Student: The target is a PTS EIIB type-3 domain-containing protein from Lactobacillaceae, possibly just one domain of it.

Its sequence is: MNILLSCSGGMSSSIIAQGLVDAAKKRGQTITVDPTGTDSVADDLDNKNYDIVLLAPQSVYRKAAIEAEAKEHDKQFLMIPRTMYNPIQASALLDLIEQSLHK

The starting design, an 89-residue minibinder, is: GLSDKEAAEEAEEIAEEEFPTIAAMKKHGYSEEDNIKYVLDYLFDAFAQLSEDLPKKSDKAIKKYLAKNPEYQKAKKRLIKKALKVLNQ

Predicted starting complex, target first:
């Protein structure tokens, strides 16, 4: 499972990405989570195959643009709930991501 | 939207709501630097939503504006001091 994690600030997205990787490892899964800036999402989707595009809650002002970009590339899109955007909630966020992929 | 002073003060209060989260992150072994980055992302997010003058069209424009914004930088410094106090309790 390959995840593109987009956010505008970029300061904490690496922490969230590593939290998801670690939570997956505890379940016996290997995933990739690539943090990126919201300005870079189109190029990232052109250069690598992702299963889902996540948008950090801090970047809600970009939601329409990023959701449209994901749709243009036939990718799932998930706006991360604010309550799950921390590494303590990584397992719950991983559950939500998997639910989104199996809709 | 709010003036930069009003937006920065309100954004600081909003970011402080995450202090229980960084206390928990510390208990889980996250570094002081990681915890500071975490609350600063929330300061950024809240300021970006509240400010009437912030250029909201690209990440690059926002970052350039904030680097030179005295009200945002003052709120950032105050928030860092408060967060360090929480982390050192």
């Amino acid at each position: 499972m390959n995840i593109l994690l987009s956010c505008s600030g970029g300061m904490s997205s690496s922490i969230i990405a590593q939290g998801l990787v670690d939570a997956a490892k505890k379940r016996g899964q290997t995933i990739t989570v690539d943090p990126t800036g919201t300005d870079s999402v189109a190029d990232d989707l052109d250069n690598k195959n992702y299963d889902i595009v996540l948008l950090a809650p801090q970047s809600v002002y970009r939601k329409a643009a990023i959701e449209a970009e994901a749709k243009e590339h036939d990718k799932q899109f998930l706006m991360i709930p604010r309550t799950m955007y921390n590494p303590i909630q990584a397992s719950a966020l991983l559950d939500l991501i998997e639910q989104s992929l199996h809709k | 939207g709010l003036s930069d002073k009003e937006a920065a003060e309100e954004a600081e209060e909003i970011a402080e709501e995450e202090f229980p989260t960084i206390a928990a992150m510390k208990k889980h072994g996250y570094s002081e630097e990681d915890n500071i980055k975490y609350v600063l992302d929330y300061l950024f997010d809240a300021f970006a939503q509240l400010s009437e003058d912030l250029p909201k069209k690209s990440d690059k424009a926002i970052k350039k504006y904030l680097a030179k914004n005295p009200e945002y930088q003052k709120a950032k410094k105050r928030l860092i001091k408060k967060a360090l106090k929480v982390l050192n309790q």

What is the site like?

Tutor: It includes a target loop of mostly small residues, S8 to S12, along with I15, T38 and D39, the stretch from P57 to R62, and R82 with the Y85 to I88 loop. All the structures and binding effects we discuss are inferred by computation, not measured. The starting design has no reliably predicted position on the target.

Student: The first trial is D34N, in the binder's second helix. What happens?

Tutor: Predicted binding is stronger, and this design becomes the incumbent. N34 rests against the target's I15. A neutral amide may be easier to place beside that hydrophobic side chain than a charged carboxylate, though there is no dependable earlier pose to compare.

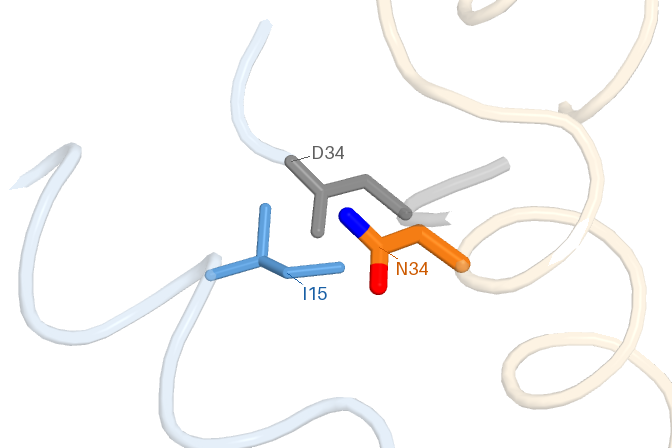
D34N beside target I15, with the old side chain gray, the new one orange and the target's residues blue. Throughout, dashed lines are the polar contacts of just the one model drawn; the text follows the consensus of the predictions, so the two can differ.

Student: What about Y42W in the second helix, together with D53E in the following loop?

Tutor: Predicted affinity rises sharply, and both changes are kept. Like the tyrosine, W42 lies against target P57, Q58 and R82, while binder position 53 has no steady contact before or after. Binder D41 gains a hydrogen bond to the target's G10 backbone, and binder D45 to target S59 and Y61, although some packing elsewhere is lost. The larger ring might seat the helix better, but neither change is tested alone.

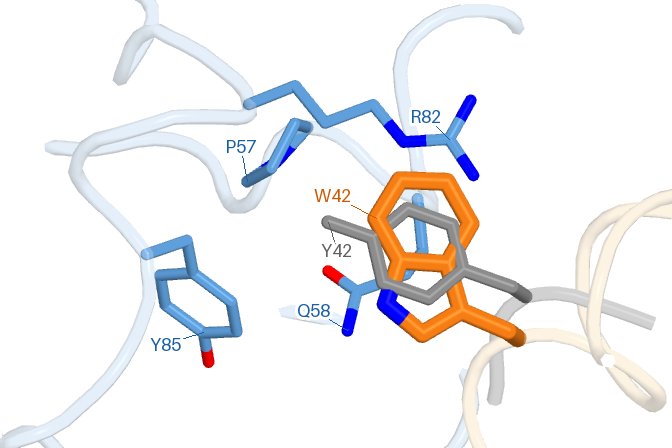
Y42W with target P57, Q58, R82 and Y85.

Student: How does A48Y, further along that helix, fare?

Tutor: The modelled interaction gets much weaker, so A48 stays. Either side chain touches target Y61, but with tyrosine, binder L40 leaves target M11 and binder D41 loses its contacts with target G9 and G10. The extra bulk probably shifts the helix away from that loop.

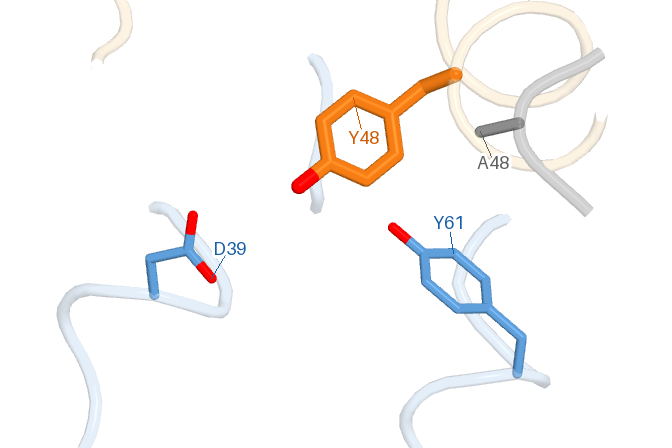
A48Y with target D39 and Y61.

Student: And S58W, in the loop before the third helix?

Tutor: Predicted binding is far weaker, and the incumbent stands. S58 only grazes target D39 and R62, yet with tryptophan the binder can no longer be placed with confidence. There may be no room for so large a ring, or the loop may need serine to hold its shape.

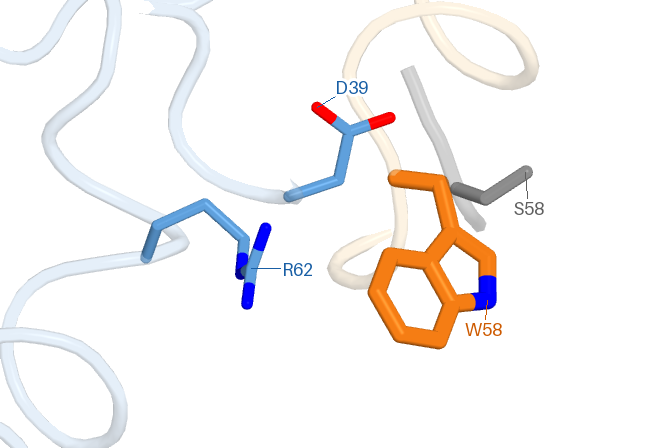
S58W with target D39 and R62.

Student: What comes of pairing Y38K with W42P in the second helix?

Tutor: Predicted affinity falls steeply, and neither is kept. In the incumbent, Y38 sits against target S12, Y85 and N86 and hydrogen-bonds to the Y85 backbone, while W42 covers target P57, Q58 and R82. The variant has no reliable pose. Both rings are gone, and proline tends to disrupt helices, but the blame cannot be divided.

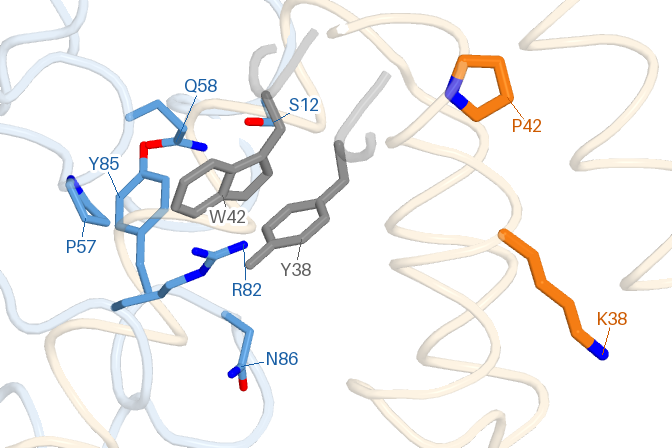
Y38K and W42P laid onto the earlier design's pose, with target S12, P57, Q58, R82, Y85 and N86.

Student: What does A24F do in the first helix?

Tutor: It makes predicted binding much weaker and is dropped. Alanine hardly reaches target I88, whereas phenylalanine packs against it, and binder K63 gains a hydrogen bond to the target's G9 backbone. However, binder D41 loses target G9 and G10, and binder D45 loses its bond to target Y61. The new packing seems to cost more valuable contacts.

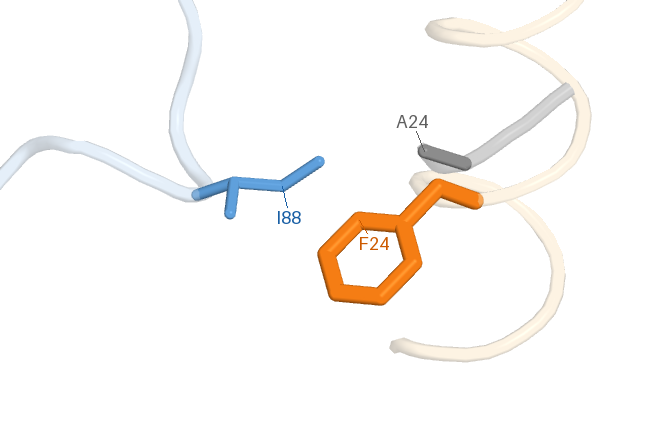
A24F with target I88.

Student: How about Y30R, in the loop between the first two helices?

Tutor: The modelled interaction gets far weaker, so tyrosine remains. Its ring lies against target I15 and P87, which arginine only brushes. Binder M25 picks up target I88, but other contacts go, including the bond from binder Y38 to the target's Y85 backbone. This nonpolar patch probably suits a ring better than a flexible, charged chain.

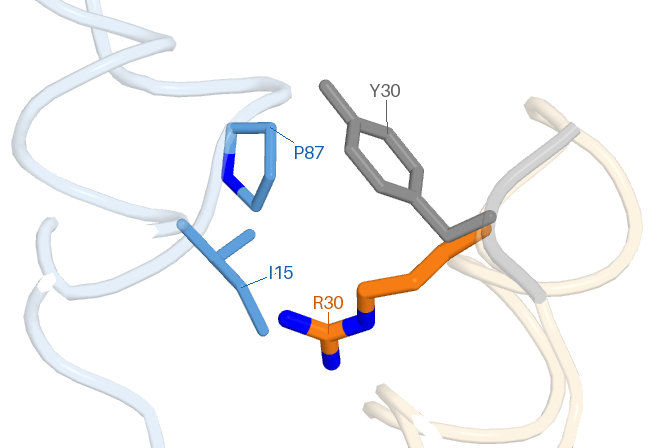
Y30R with target I15 and P87.

Student: What follows from D41Q in the second helix?

Tutor: Predicted affinity falls a long way, and D41 is retained. The aspartate hydrogen-bonds to the backbone of target G10, M11 and S12, and to the S12 side chain. Glutamine keeps the G10 and M11 bonds and reaches target Q58, but no longer bonds to S12, and binder D45 loses its bond to target Y61. Backbone NH groups in such loops often cradle an anion, which may explain the preference for a short carboxylate.

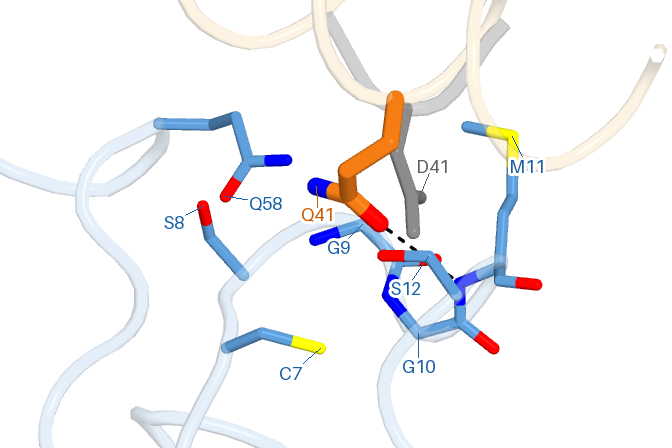
D41Q with target C7 to S12 and Q58.

Student: Suppose H28I, in the first helix, is combined with A48Y?

Tutor: Predicted binding is much weaker, and the pair is discarded. H28 leans on target I88, which isoleucine scarcely meets, while Y48 still touches target Y61. Binder I14 and E17 lose their links to target R82. Since A48Y is very costly alone, this trial says little about H28I itself.

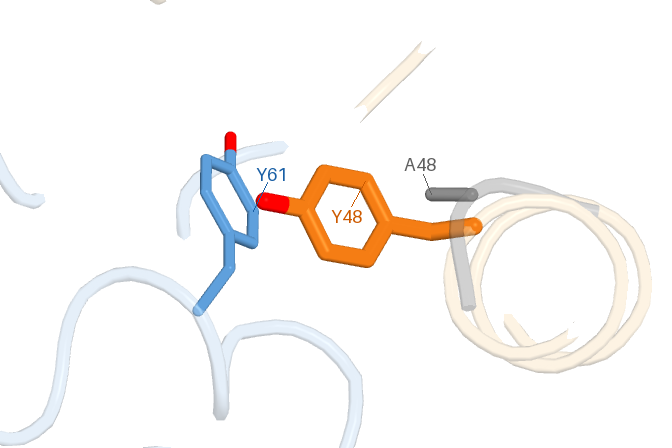
A48Y with target Y61, the old binder laid onto the new pose.

Student: And T21I, also in the first helix?

Tutor: The modelled interaction gets much weaker, leaving the incumbent in place. Both side chains contact target N86. With isoleucine, binder I14 and E17 let go of target R82 and binder Y38 stops packing against target Y85, despite new contacts at target Q58, V60 and Y61. Threonine's size and hydroxyl may fit better beside the polar N86.

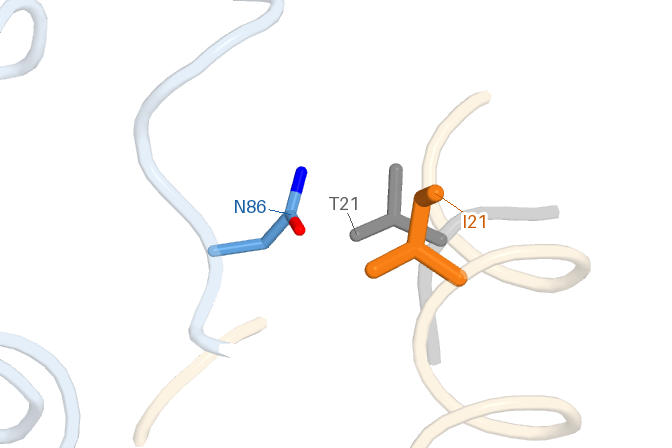
T21I with target N86.

Student: What is the effect of D59H in the third helix?

Tutor: Predicted affinity falls sharply, so D59 stays. The aspartate hydrogen-bonds with target S8, T38 and D39 and forms a salt bridge with target R62, though it lies close to the like charge of D39. Histidine contacts target S8 and G9 and keeps a backbone bond to D39, but gives up T38 and the salt bridge. That network apparently outweighs any relief from repulsion.

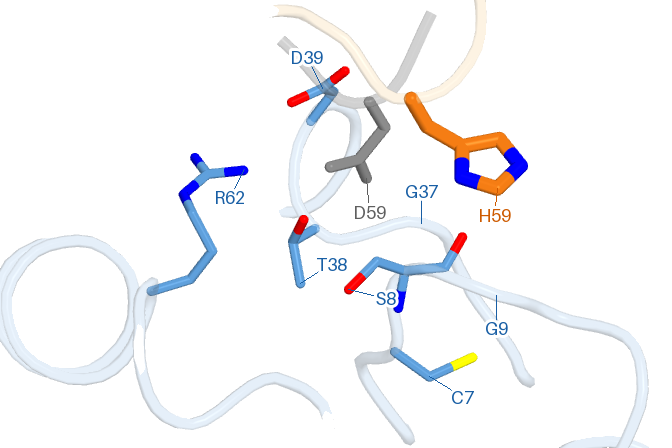
D59H with target C7, S8, G9, G37, T38, D39 and R62.

Student: How does Q49E, in the second helix, turn out?

Tutor: Predicted binding is far stronger, giving a new incumbent. Glutamate packs against target Y61 just as glutamine does, and the backbone of binder P55 gains a hydrogen bond to target R62. The negative charge may be favorable near that arginine, but E49 shows no salt bridge, and the contacts do not fully explain so large a gain.

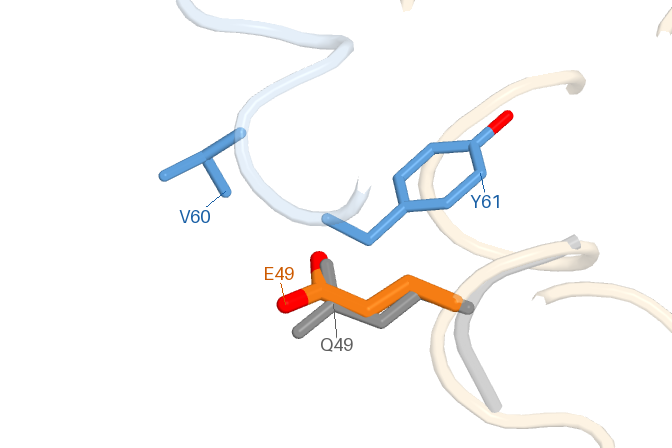
Q49E with target V60 and Y61.

Student: What happens with D41F?

Tutor: The modelled interaction gets far weaker, and the change is rejected. No trustworthy pose emerges. A phenyl ring cannot accept the hydrogen bonds that aspartate takes from target G10, M11 and S12. Together with D41Q, this suggests that the loop needs a compact, negatively charged partner.

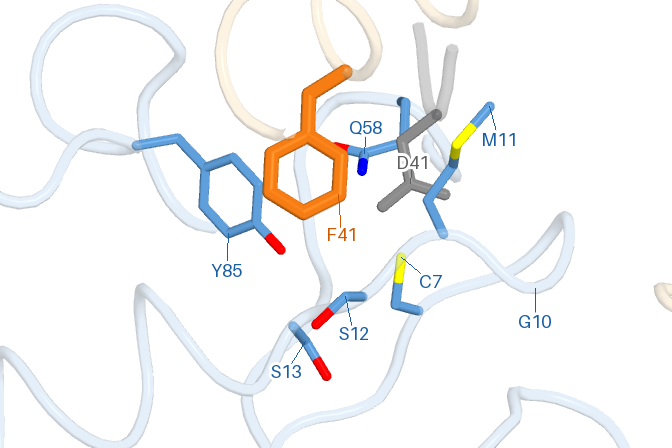
D41F with target C7, G10 to S13, Q58 and Y85.

Student: And with D59E?

Tutor: Predicted binding is much weaker, so aspartate is kept. Glutamate still bonds to target T38 and D39 and reaches the target's G9 backbone, but loses the S8 hydrogen bond and the R62 salt bridge. Binder Y38, L40 and D41 also lose packing against the target's S8 to S12 loop. Charge alone seems insufficient, since the salt bridge disappears with glutamate as it does with histidine.

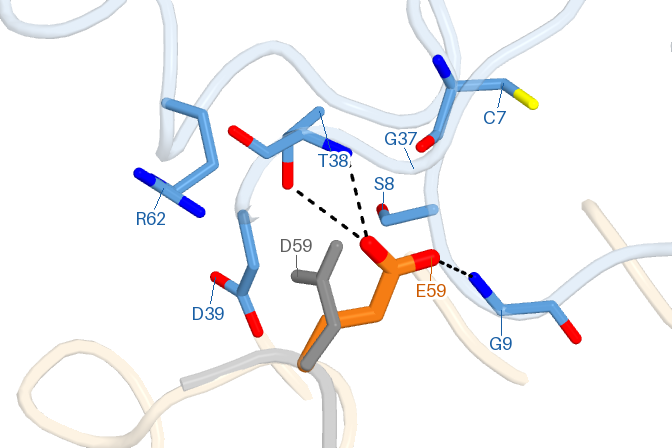
D59E with target C7, S8, G9, G37, T38, D39 and R62.

Student: What about M25F in the first helix?

Tutor: Predicted affinity falls greatly, and the incumbent holds. Methionine rests on target P87, whereas the variant's placement is uncertain. A rigid ring may not fit where a flexible chain can.

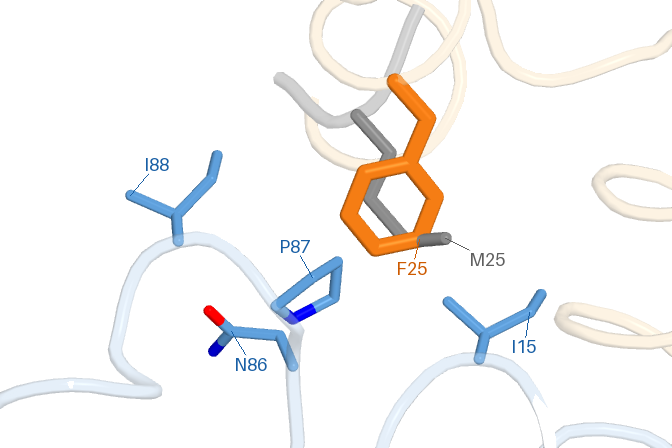
M25F with target I15, N86, P87 and I88.

Student: How does T21N compare with the incumbent?

Tutor: Its modelled interaction is weaker, and T21 remains. Asparagine makes only glancing contact with target N86, where threonine packs. Binder Y38 also loses N86, and binder F44 loses target M11. As both a nonpolar and a polar replacement do worse, threonine's particular shape probably matters.

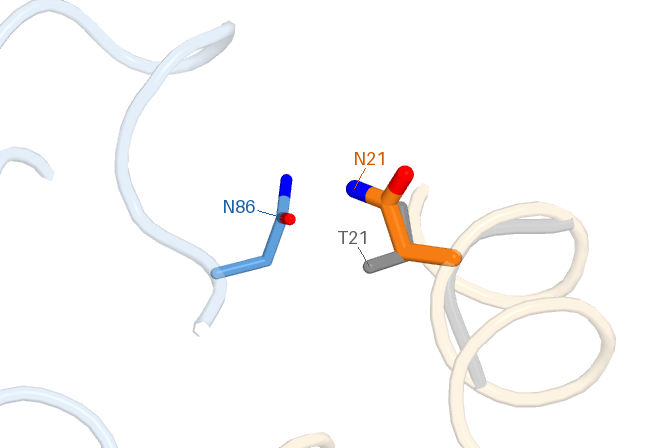
T21N with target N86.

Student: Which design is best overall?

Tutor: The one carrying D34N, Y42W, Q49E and D53E. Its predicted binding is far stronger than the starting design's, and its interface is modelled with confidence.

Its sequence is: GLSDKEAAEEAEEIAEEEFPTIAAMKKHGYSEENNIKYVLDWLFDAFAELSEELPKKSDKAIKKYLAKNPEYQKAKKRLIKKALKVLNQ

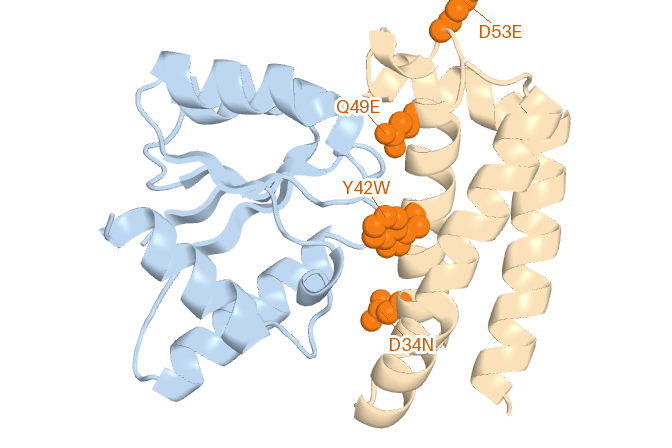
The whole final complex, with the target pale blue, the binder pale orange and the side chains that differ from the start as orange spheres.

Student: So what does this target want from a binder?

Tutor: The predictions favor short carboxylates as anchors: binder D41 at the target's G10 to S12 backbone, and binder D59 among target S8, T38 and R62. Along the binder's second helix, they favor neutral N34 beside target I15 and acidic E49 beside target Y61, with binder D45 bonding to target S59 and Y61. Aromatic rings supply packing, with binder Y30 on target I15 and P87, Y38 on target Y85 and N86, and W42 on target P57, Q58 and R82, although the latter two are never changed alone.

In the first helix, the favored design sets compact T21 against target N86 and flexible M25 against target P87, while binder E17 and E18 form salt bridges with target R82. The predictions argue against large rings at binder positions 24, 25, 48 and 58, arginine at 30, and lengthening or neutralizing either anchoring aspartate. Above all, they favor keeping the binder's hydrogen bonds to the target's S8 to S12 loop over adding bulk elsewhere.